Mutating a nanobody against a Streptomycetaceae carrier domain-containing protein

The target was a carrier domain-containing protein from Streptomycetaceae, or possibly one domain of it: MSVAFNLLMQILMETFGLPKRNLHPDATFAELEMDSLSLTELSVLIEEHTGLQMSPFRVKITLTEAADLVDDAADEYLDRMAAAEQEQQRVATARARA

The starting nanobody, numbered sequentially rather than by an antibody scheme, was: QLQLQESGPGLVKPSETLSLTCTVSGGSVEVLVFFWGWIRQPPGKGLEWIGHILIRRSPKYNPSLENRVTISVDTSKNQFSLKLSSVTAADTAVYYCARELPLPGGTYLIQYRGQGTLVTVSS

This is the structural model for those sequences.
Amino acid sequence: MSVAFNLLMQILMETFGLPKRNLHPDATFAELEMDSLSLTELSVLIEEHTGLQMSPFRVKITLTEAADLVDDAADEYLDRMAAAEQEQQRVATARARA
Amino acid sequence: QLQLQESGPGLVKPSETLSLTCTVSGGSVEVLVFFWGWIRQPPGKGLEWIGHILIRRSPKYNPSLENRVTISVDTSKNQFSLKLSSVTAADTAVYYCARELPLPGGTYLIQYRGQGTLVTVSS
Repeated sequence: MSVAFNLLMQILMETFGLPKRNLHPDATFAELEMDSLSLTELSVLIEEHTGLQMSPFRVKITLTEAADLVDDAADEYLDRMAAAEQEQQRVATARARA
Repeated sequence: QLQLQESGPGLVKPSETLSLTCTVSGGSVEVLVFFWGWIRQPPGKGLEWIGHILIRRSPKYNPSLENRVTISVDTSKNQFSLKLSSVTAADTAVYYCARELPLPGGTYLIQYRGQGTLVTVSS
């Protein structure tokens, strides 16, 4: 299972008290009886664990779909930070040559 | 509550390989956006970044050391490690493992750091 899926499982079990047996990859948040307030709380918890600002999930998506959205956000974040690091290195190299 | 602890031999002979392990507790080594890094401080000198790794991405190393450094992750033991080959007395230092967060400005924030372990390279 992905790192994002394992993080969601951890948060849902530890903070929302959901039993592990209910947390199937194909389960939706609606089937887990989560509402929009709970999903807003989940997005805050994801940000606390990762630093990623996430829009709250819709109740009709599955845990797998939610994990995929978190993985995509993480990849986008890492790509932006890598680009910023490369730009810093280019500037430093140009200054050293001047 | 995340904690990092370095372990490994405190004495290494010249030309051999320095090998250290960082055990992660209170959290998983399997993370989305944090990097696992090694830094060191030779006696009486400043901190020197050695390198870091994120799971599923290529490691990155300090260019001055890259020919001799390997950083790896063991998810089954919740650990990451450092190997530094062909050591000399210049590699004597306090070694720290760390968790790093990349910042928008292109640098990294040290979020958590171990207590450090002294490694002496001596005959």

All structures and effects on binding were computed from modelled complexes, not measured.

Mutant 1. When p.Gly105Phe was introduced into the starting nanobody, predicted binding declined. Gly105, in CDR3, had only grazed target Gln88, whereas the phenylalanine lay against target Ala84 and Gln88. However, binder Tyr108 lost both its hydrogen bond and its packing with target Glu85. Making room for the ring may have cost more than it returned, and the starting design remained the parent.

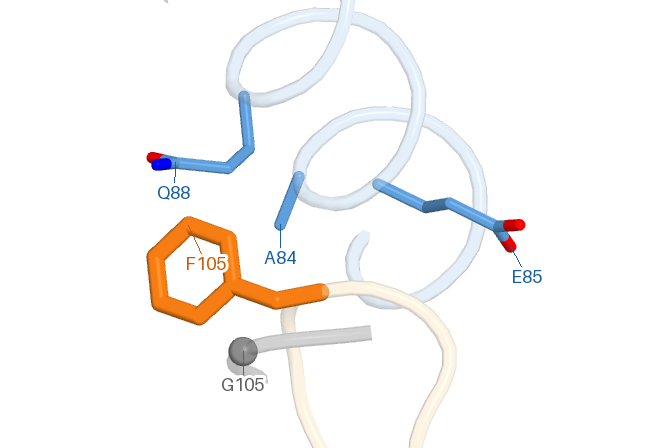
The p.Gly105Phe site with target Ala84, Glu85 and Gln88 in blue, the old residue in gray and the new in orange, with the old binder laid onto the new pose. These views use one predicted model apiece and draw its polar contacts as dashes; the text counts only contacts that most of the models share.

Mutant 2. The mutation p.Val33Leu was a predicted loss for binding. In the parent, Val33 of CDR1 nestled among target Leu52, Ala74, Tyr77 and Leu78, but the mutant could not be placed reliably on the target. Leucine is also hydrophobic, though longer and branched farther from the backbone, so shape probably mattered in this patch. Valine stayed.

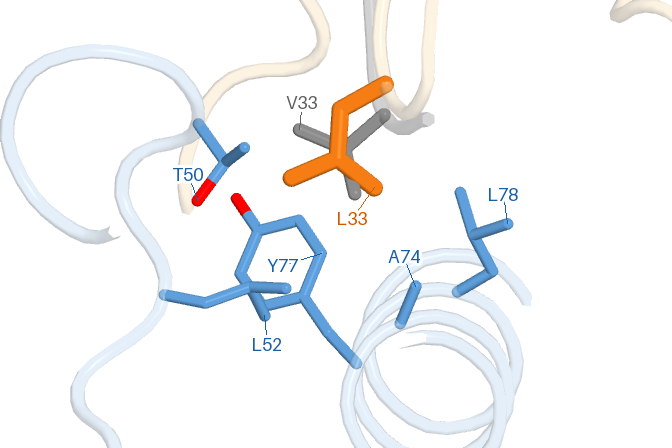
The p.Val33Leu site with target Thr50, Leu52, Ala74, Tyr77 and Leu78.

Mutant 3. The computed outcome of p.Thr107Glu was no real change in binding. Threonine and glutamate alike merely brushed target Gln88 from this CDR3 position, so the added negative charge apparently had little to interact with. The parent was kept.

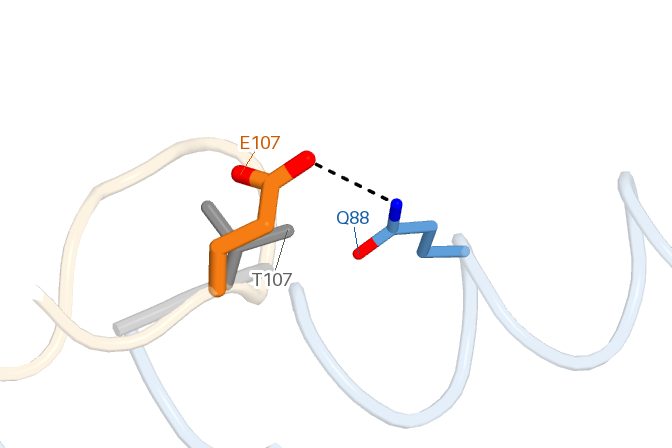
The p.Thr107Glu site with target Gln88.

Mutant 4. After p.Val33Ile, predicted affinity was higher. Isoleucine preserved valine's contacts with target Leu52, Ala74, Tyr77 and Leu78 and also reached Thr50 and Gly51. Binder Leu32 exchanged target Ala4 for Thr50, and binder Leu101 settled against target Tyr77. Like valine, isoleucine branches at the beta carbon, which plausibly let it add a carbon without spoiling the fit. This mutant became the parent.

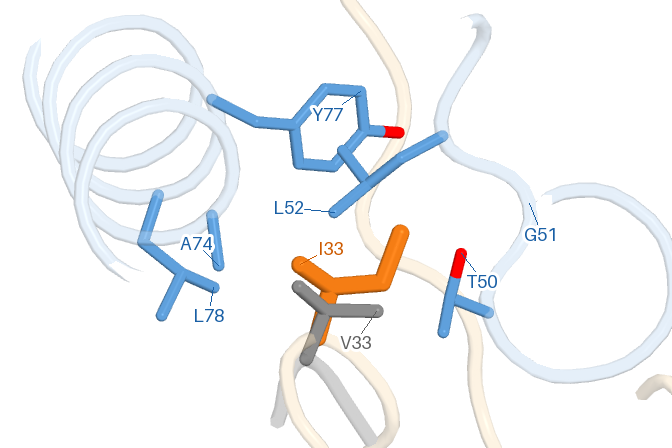
The p.Val33Ile site with target Thr50, Gly51, Leu52, Ala74, Tyr77 and Leu78.

Mutant 5. This variant combined p.Lys60Arg, p.Pro104Val and p.Gly106Trp, and was predicted to destabilize binding severely. In the parent, Lys60 of CDR2 formed a salt bridge with target Glu85. In CDR3, Pro104 rested on target Met81, and Gly106 skimmed target Ala84, Glu85 and Gln88. No dependable complex emerged, and the mutant was dropped. Replacing both proline and glycine could have reshaped CDR3, but no single mutation could be blamed.

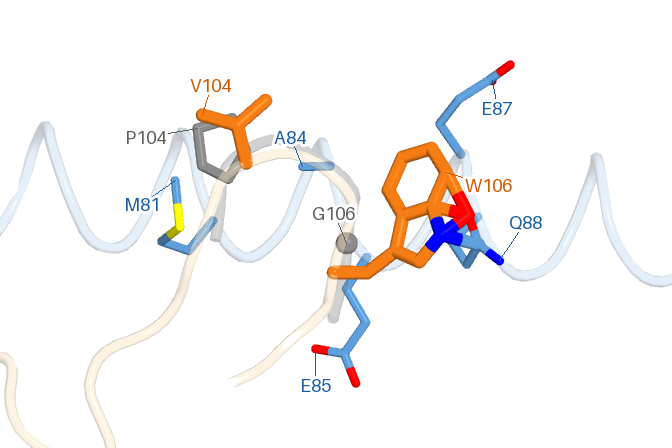
The p.Pro104Val and p.Gly106Trp sites with target Met81, Ala84, Glu85, Glu87 and Gln88.

Mutant 6. When p.Leu32Met, p.Phe34Thr and p.Arg57Phe were put into the binder, predicted affinity fell sharply. In CDR1, Leu32 had lain against target Val3, Thr50 and Ala74, and Phe34 against target Thr50. Arg57 of CDR2 had made salt bridges to target Asp75 and Asp79, which phenylalanine cannot form. The mutant's position on the target was uncertain, and the effects of altered packing and lost charge could not be separated. None of the mutations was kept.

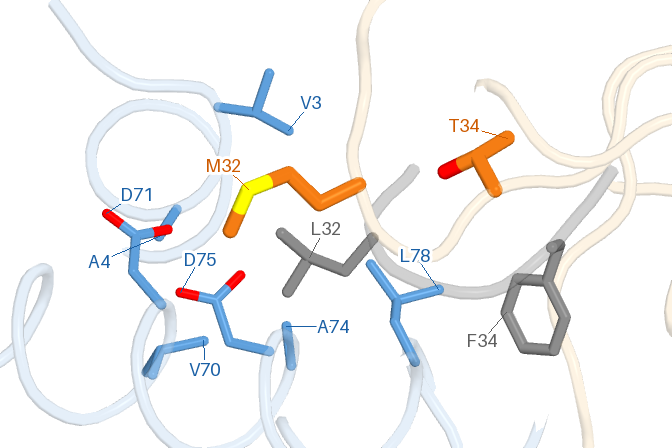
The p.Leu32Met and p.Phe34Thr sites with target Val3, Ala4, Val70, Asp71, Ala74, Asp75 and Leu78.

Mutant 7. When p.Arg57Lys was introduced into the parent, modelled binding declined steeply. Arginine had paired with target Asp75 and Asp79 while leaning on Leu78, whereas lysine gave no trustworthy binding mode. Positive charge alone therefore seemed insufficient. Arginine's flat guanidinium group can probably span neighbouring carboxylates on a helix better than lysine's compact amino group, and arginine was retained.

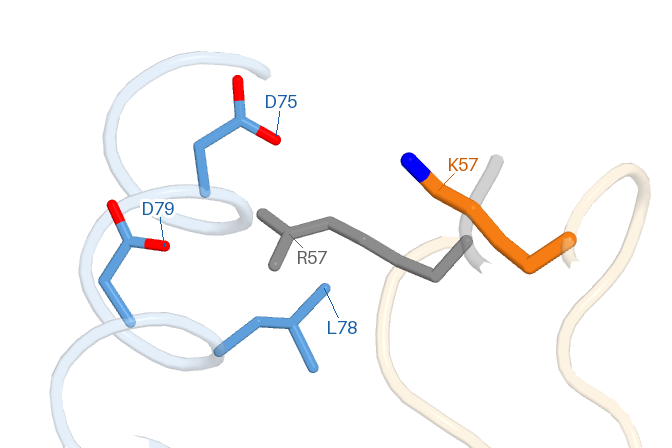
The p.Arg57Lys site with target Asp75, Leu78 and Asp79.

Mutant 8. The mutation p.Thr107Glu, now made in the Ile33 parent, was predicted to be neutral for binding. Neither residue held a lasting contact with the target, consistent with a position outside the binding surface. The parent did not change.

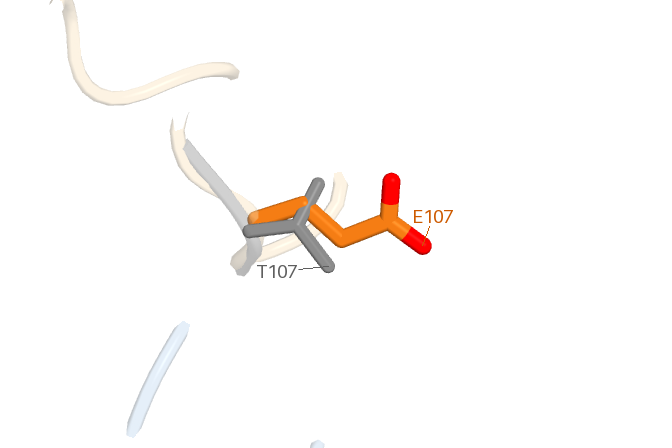
The p.Thr107Glu site, with no target residue near enough to draw.

Mutant 9. The outcome of p.Leu32Gly was a large loss of predicted binding. Leucine had joined target Val3, Thr50 and Ala74, which are distant in sequence but close in the fold. Without it, the nanobody had no well-defined placement. Glycine removes the hydrophobic side chain and loosens the backbone, and either effect could have contributed. Leucine stayed.

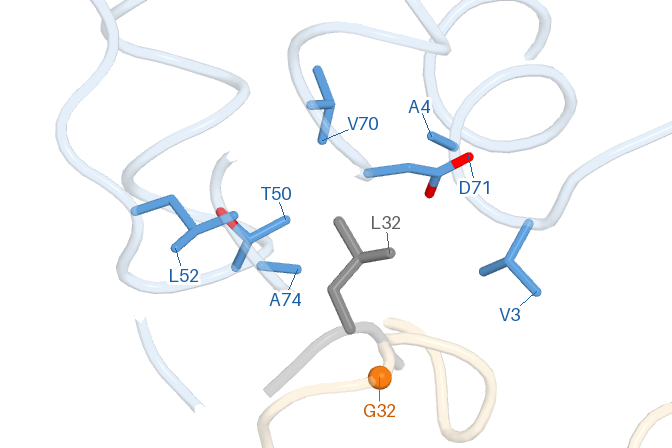
The p.Leu32Gly site with target residues including Val3, Thr50, Leu52 and Ala74.

Mutant 10. After p.Val31Tyr, computed affinity was much lower. Val31 of CDR1 had made only glancing contact with target Val3, so lost packing hardly explained the result. The bulky ring may have crowded the interface or disturbed the loop carrying binder Leu32 and Ile33, but the modelled complex was too uncertain to tell. The mutation was discarded.

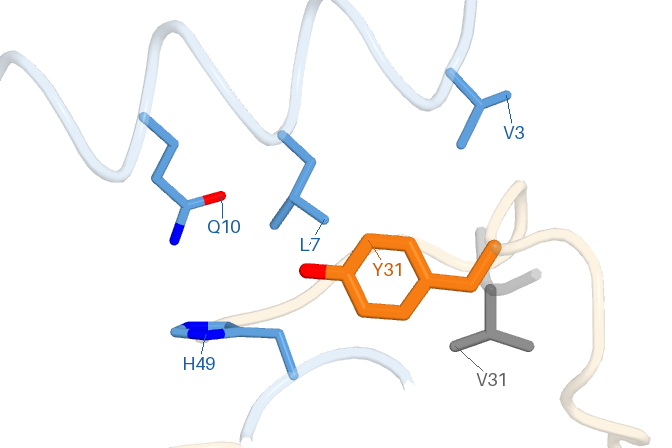
The p.Val31Tyr site with target Val3, Leu7, Gln10 and His49.

Mutant 11. For p.Phe34Ile, the predicted verdict was a strong destabilization of binding. The binder's phenylalanine had pressed against target Thr50, and isoleucine yielded no convincing complex. Since both are hydrophobic, the ring's reach or flat shape probably mattered, either for meeting the target or for supporting CDR1. Phenylalanine was kept.

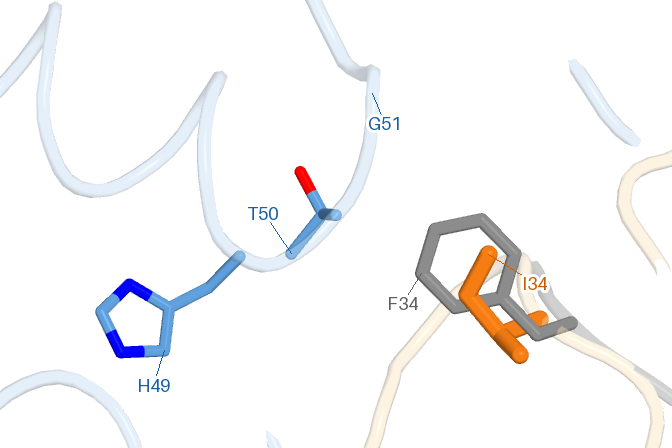
The p.Phe34Ile site with target His49, Thr50 and Gly51.

Mutant 12. When p.Val31Thr, p.Leu103Arg and p.Thr107Glu went into the binder together, predicted affinity rose. Position 31 still only grazed target Val3, position 103 in CDR3 still only grazed target Met81, and position 107 remained without a steady partner. The contacts thus did not explain the gain. Glu107 had been neutral alone, and neither of the other mutations was isolated, so credit belonged to the set. All three passed into the new parent.

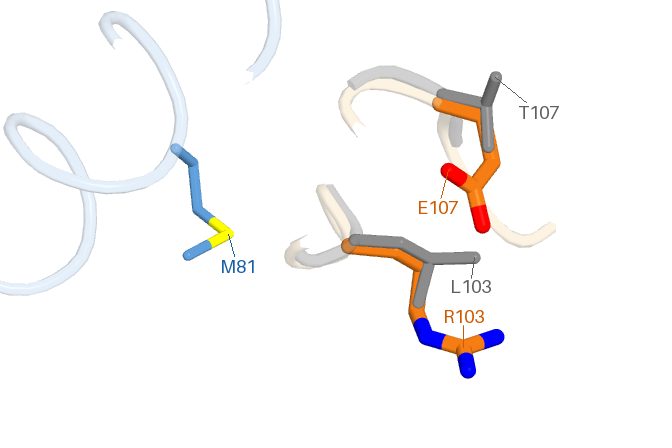
The p.Leu103Arg and p.Thr107Glu sites with target Met81.

Mutant 13. When p.Glu30Arg, p.Phe34Ile and p.Tyr108Lys were introduced, predicted binding declined greatly. Arg30 in CDR1 made fuller contact with target Val3 than glutamate had, but Ile34 scarcely reached target Thr50. Lys108 in CDR3 lost tyrosine's hydrogen bond and packing with target Glu85, forming no salt bridge despite its complementary charge. Binder Leu101 also left target Tyr77. Ile34 was a likely contributor, given its effect alone, and the parent stood.

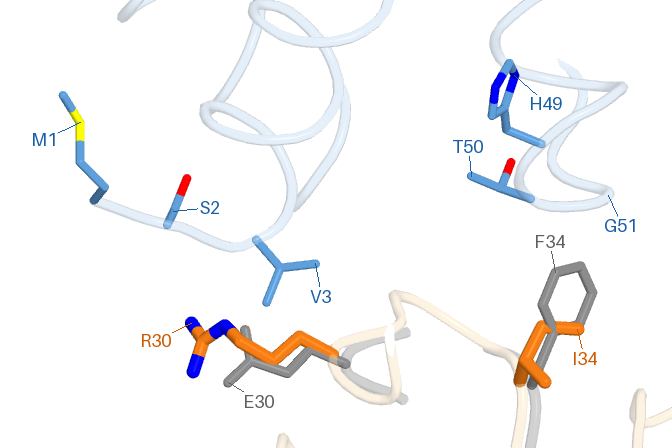
The p.Glu30Arg and p.Phe34Ile sites with target Met1, Ser2, Val3, His49, Thr50 and Gly51.

Mutant 14. The mutation p.Phe34Tyr was neutral for modelled binding. Tyrosine preserved the packing against target Thr50 and added a hydrogen bond to its backbone, while binder Lys60 lost its salt bridge with target Glu85. These changes may have offset each other. The result supported a preference for an aromatic ring here, but the mutation was not carried forward.

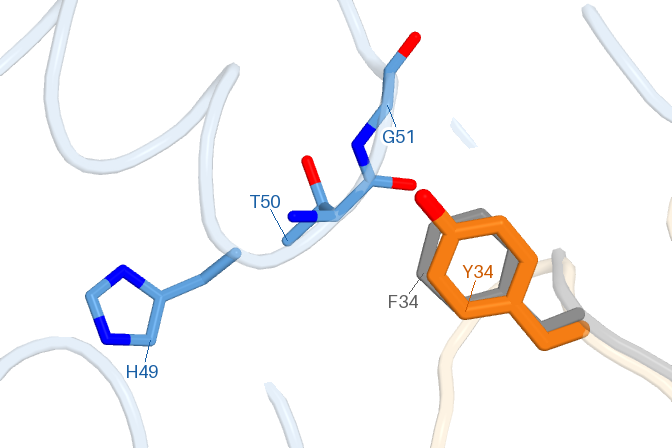
The p.Phe34Tyr site with target His49, Thr50 and Gly51.

Mutant 15. The predicted outcome of p.Leu101Phe was essentially unchanged binding. Leu101 of CDR3 had rested on target Tyr77, whereas phenylalanine only brushed target Gly51 and Tyr77, and binder Pro104 lost its packing with target Met81. In possible compensation, hydrogen bonds appeared between binder Arg57 and the backbone of target Asp75, and between the backbone of binder Gly105 and target Gln88. The parent kept leucine.

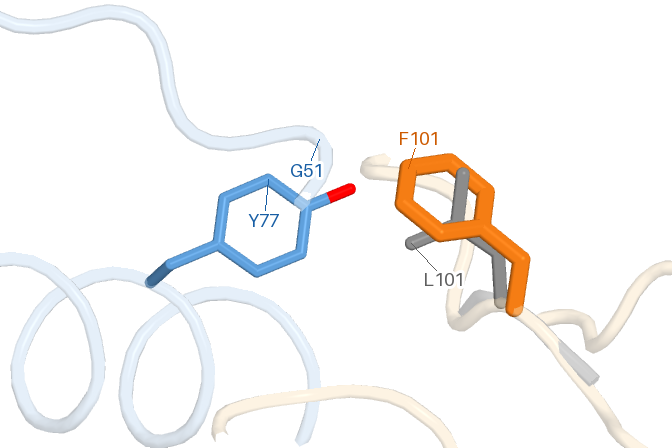
The p.Leu101Phe site with target Gly51 and Tyr77.

Mutant 16. After p.Ile33Leu, expected affinity was lower. Leucine still met target Leu52, Ala74, Tyr77 and Leu78, but no longer Thr50 or Gly51. Binder Leu101 and Pro104 also lost their packing with target Tyr77 and Met81, respectively, although the hydrogen bonds gained in mutant 15 appeared again. Because leucine and isoleucine are isomers, the loss pointed to branching rather than size. Isoleucine stayed.

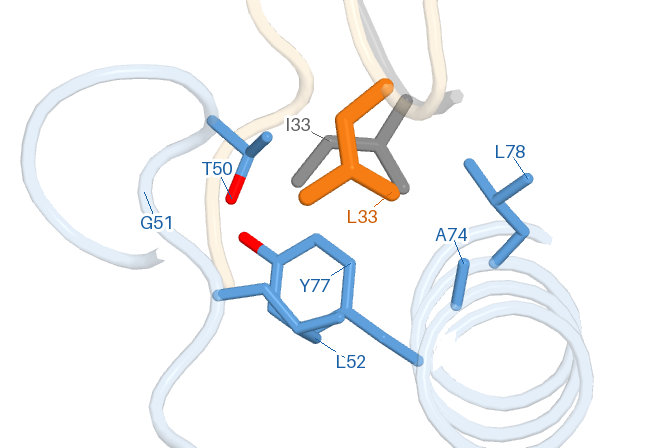
The p.Ile33Leu site with target Thr50, Gly51, Leu52, Ala74, Tyr77 and Leu78.

Mutant 17. The reversion p.Ile33Val was computed to be neutral for binding. Valine held on to target Ala74, Tyr77 and Leu78 but gave up Thr50, Gly51 and Leu52. Isoleucine's advantage in mutant 4 may therefore have depended on the surrounding sequence, and its wider reach did not guarantee a gain. The consistent pattern was that both beta-branched residues fared better than leucine. Ile33 remained in the parent.

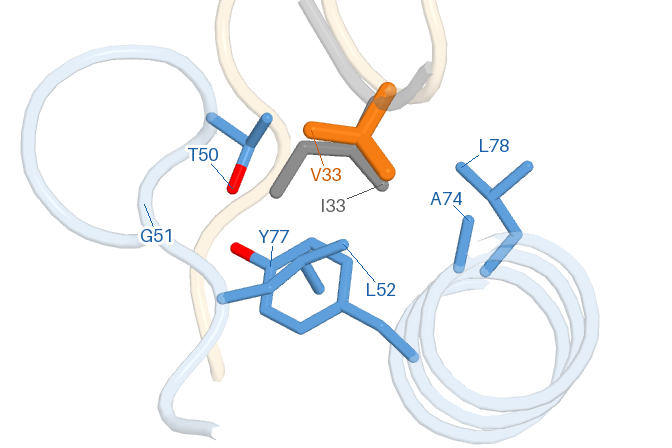
The p.Ile33Val site with target Thr50, Gly51, Leu52, Ala74, Tyr77 and Leu78.

Mutant 18. When p.Arg57Asn, p.Leu101Ser and p.Gly106His were put into the binder, predicted affinity fell a long way. Asn57 lost arginine's salt bridge with target Asp79 and its packing against Leu78, while Ser101 lost contact with target Tyr77. His106 lay against target Glu85 and hydrogen-bonded to it, where glycine had hardly touched. That addition apparently could not offset the losses, though the individual effects were not separated. The mutant was set aside.

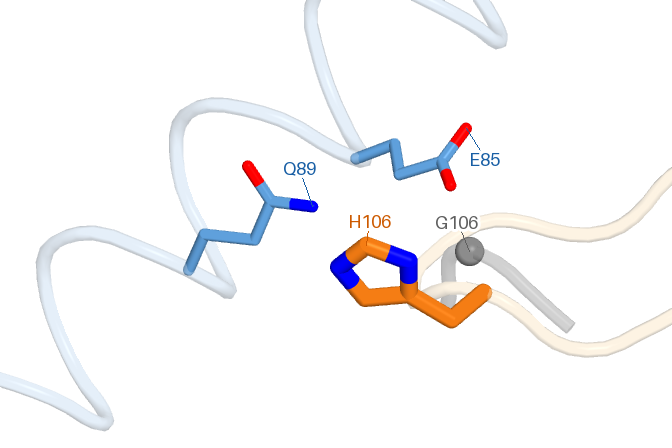
The p.Gly106His site with target Glu85 and Gln89, with the old binder laid onto the new pose.

Mutant 19. When p.Pro59Thr was introduced into the parent, predicted binding improved. Neither residue at this CDR2 position made steady contact with the target, but nearby binder Arg56 gained a hydrogen bond to the backbone of target Asp71. Removing proline's backbone constraint may have let the loop present that arginine more favorably. The mutation was kept.

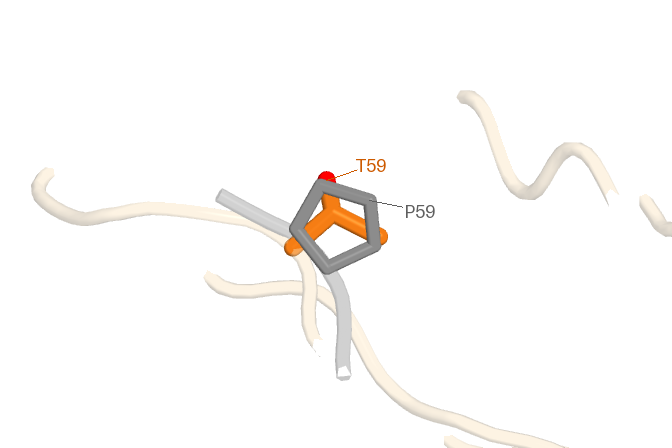
The p.Pro59Thr site, with no target residue near enough to draw.

Mutant 19 was the best design overall, carrying p.Val31Thr, p.Val33Ile, p.Pro59Thr, p.Leu103Arg and p.Thr107Glu. It was predicted to bind far better than the starting nanobody, and its interface was modelled with confidence. Its sequence was: QLQLQESGPGLVKPSETLSLTCTVSGGSVETLIFFWGWIRQPPGKGLEWIGHILIRRSTKYNPSLENRVTISVDTSKNQFSLKLSSVTAADTAVYYCARELPRPGGEYLIQYRGQGTLVTVSS

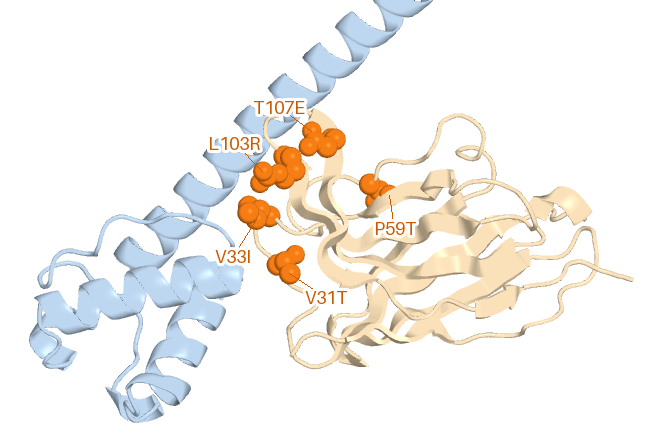
The whole final complex, with the target in pale blue, the binder in pale orange and the side chains that differ from the start as orange spheres.

The predictions favored a binder that covered the target's largely hydrophobic surface around Val3, Thr50, Leu52, Ala74, Tyr77 and Leu78 with closely fitting side chains. In CDR1, that meant leucine at 32, beta-branched isoleucine or valine at 33, and an aromatic ring at 34. Binder Phe35 and Leu54, which were never varied, also covered target Leu78. From CDR3, Leu101 met target Tyr77, with phenylalanine tolerated in its place, while Pro102 and Pro104 rested on target Met81.

The target's acidic residues were met by specific polar partners. Binder Arg57 paired with target Asp75 and Asp79, and lysine could not replace it. In the final model, binder Arg56 paired with target Asp71 and Asp75, and binder Lys60 and Tyr108 engaged target Glu85, although none of those binder positions was mutated alone. Away from the contacts, threonine was preferred to proline at binder position 59. The predictions argued against large rings at binder positions 31 and 105, glycine at 32, leucine at 33 and isoleucine at 34, and against assuming that matching charge or hydrophobicity made a substitution safe.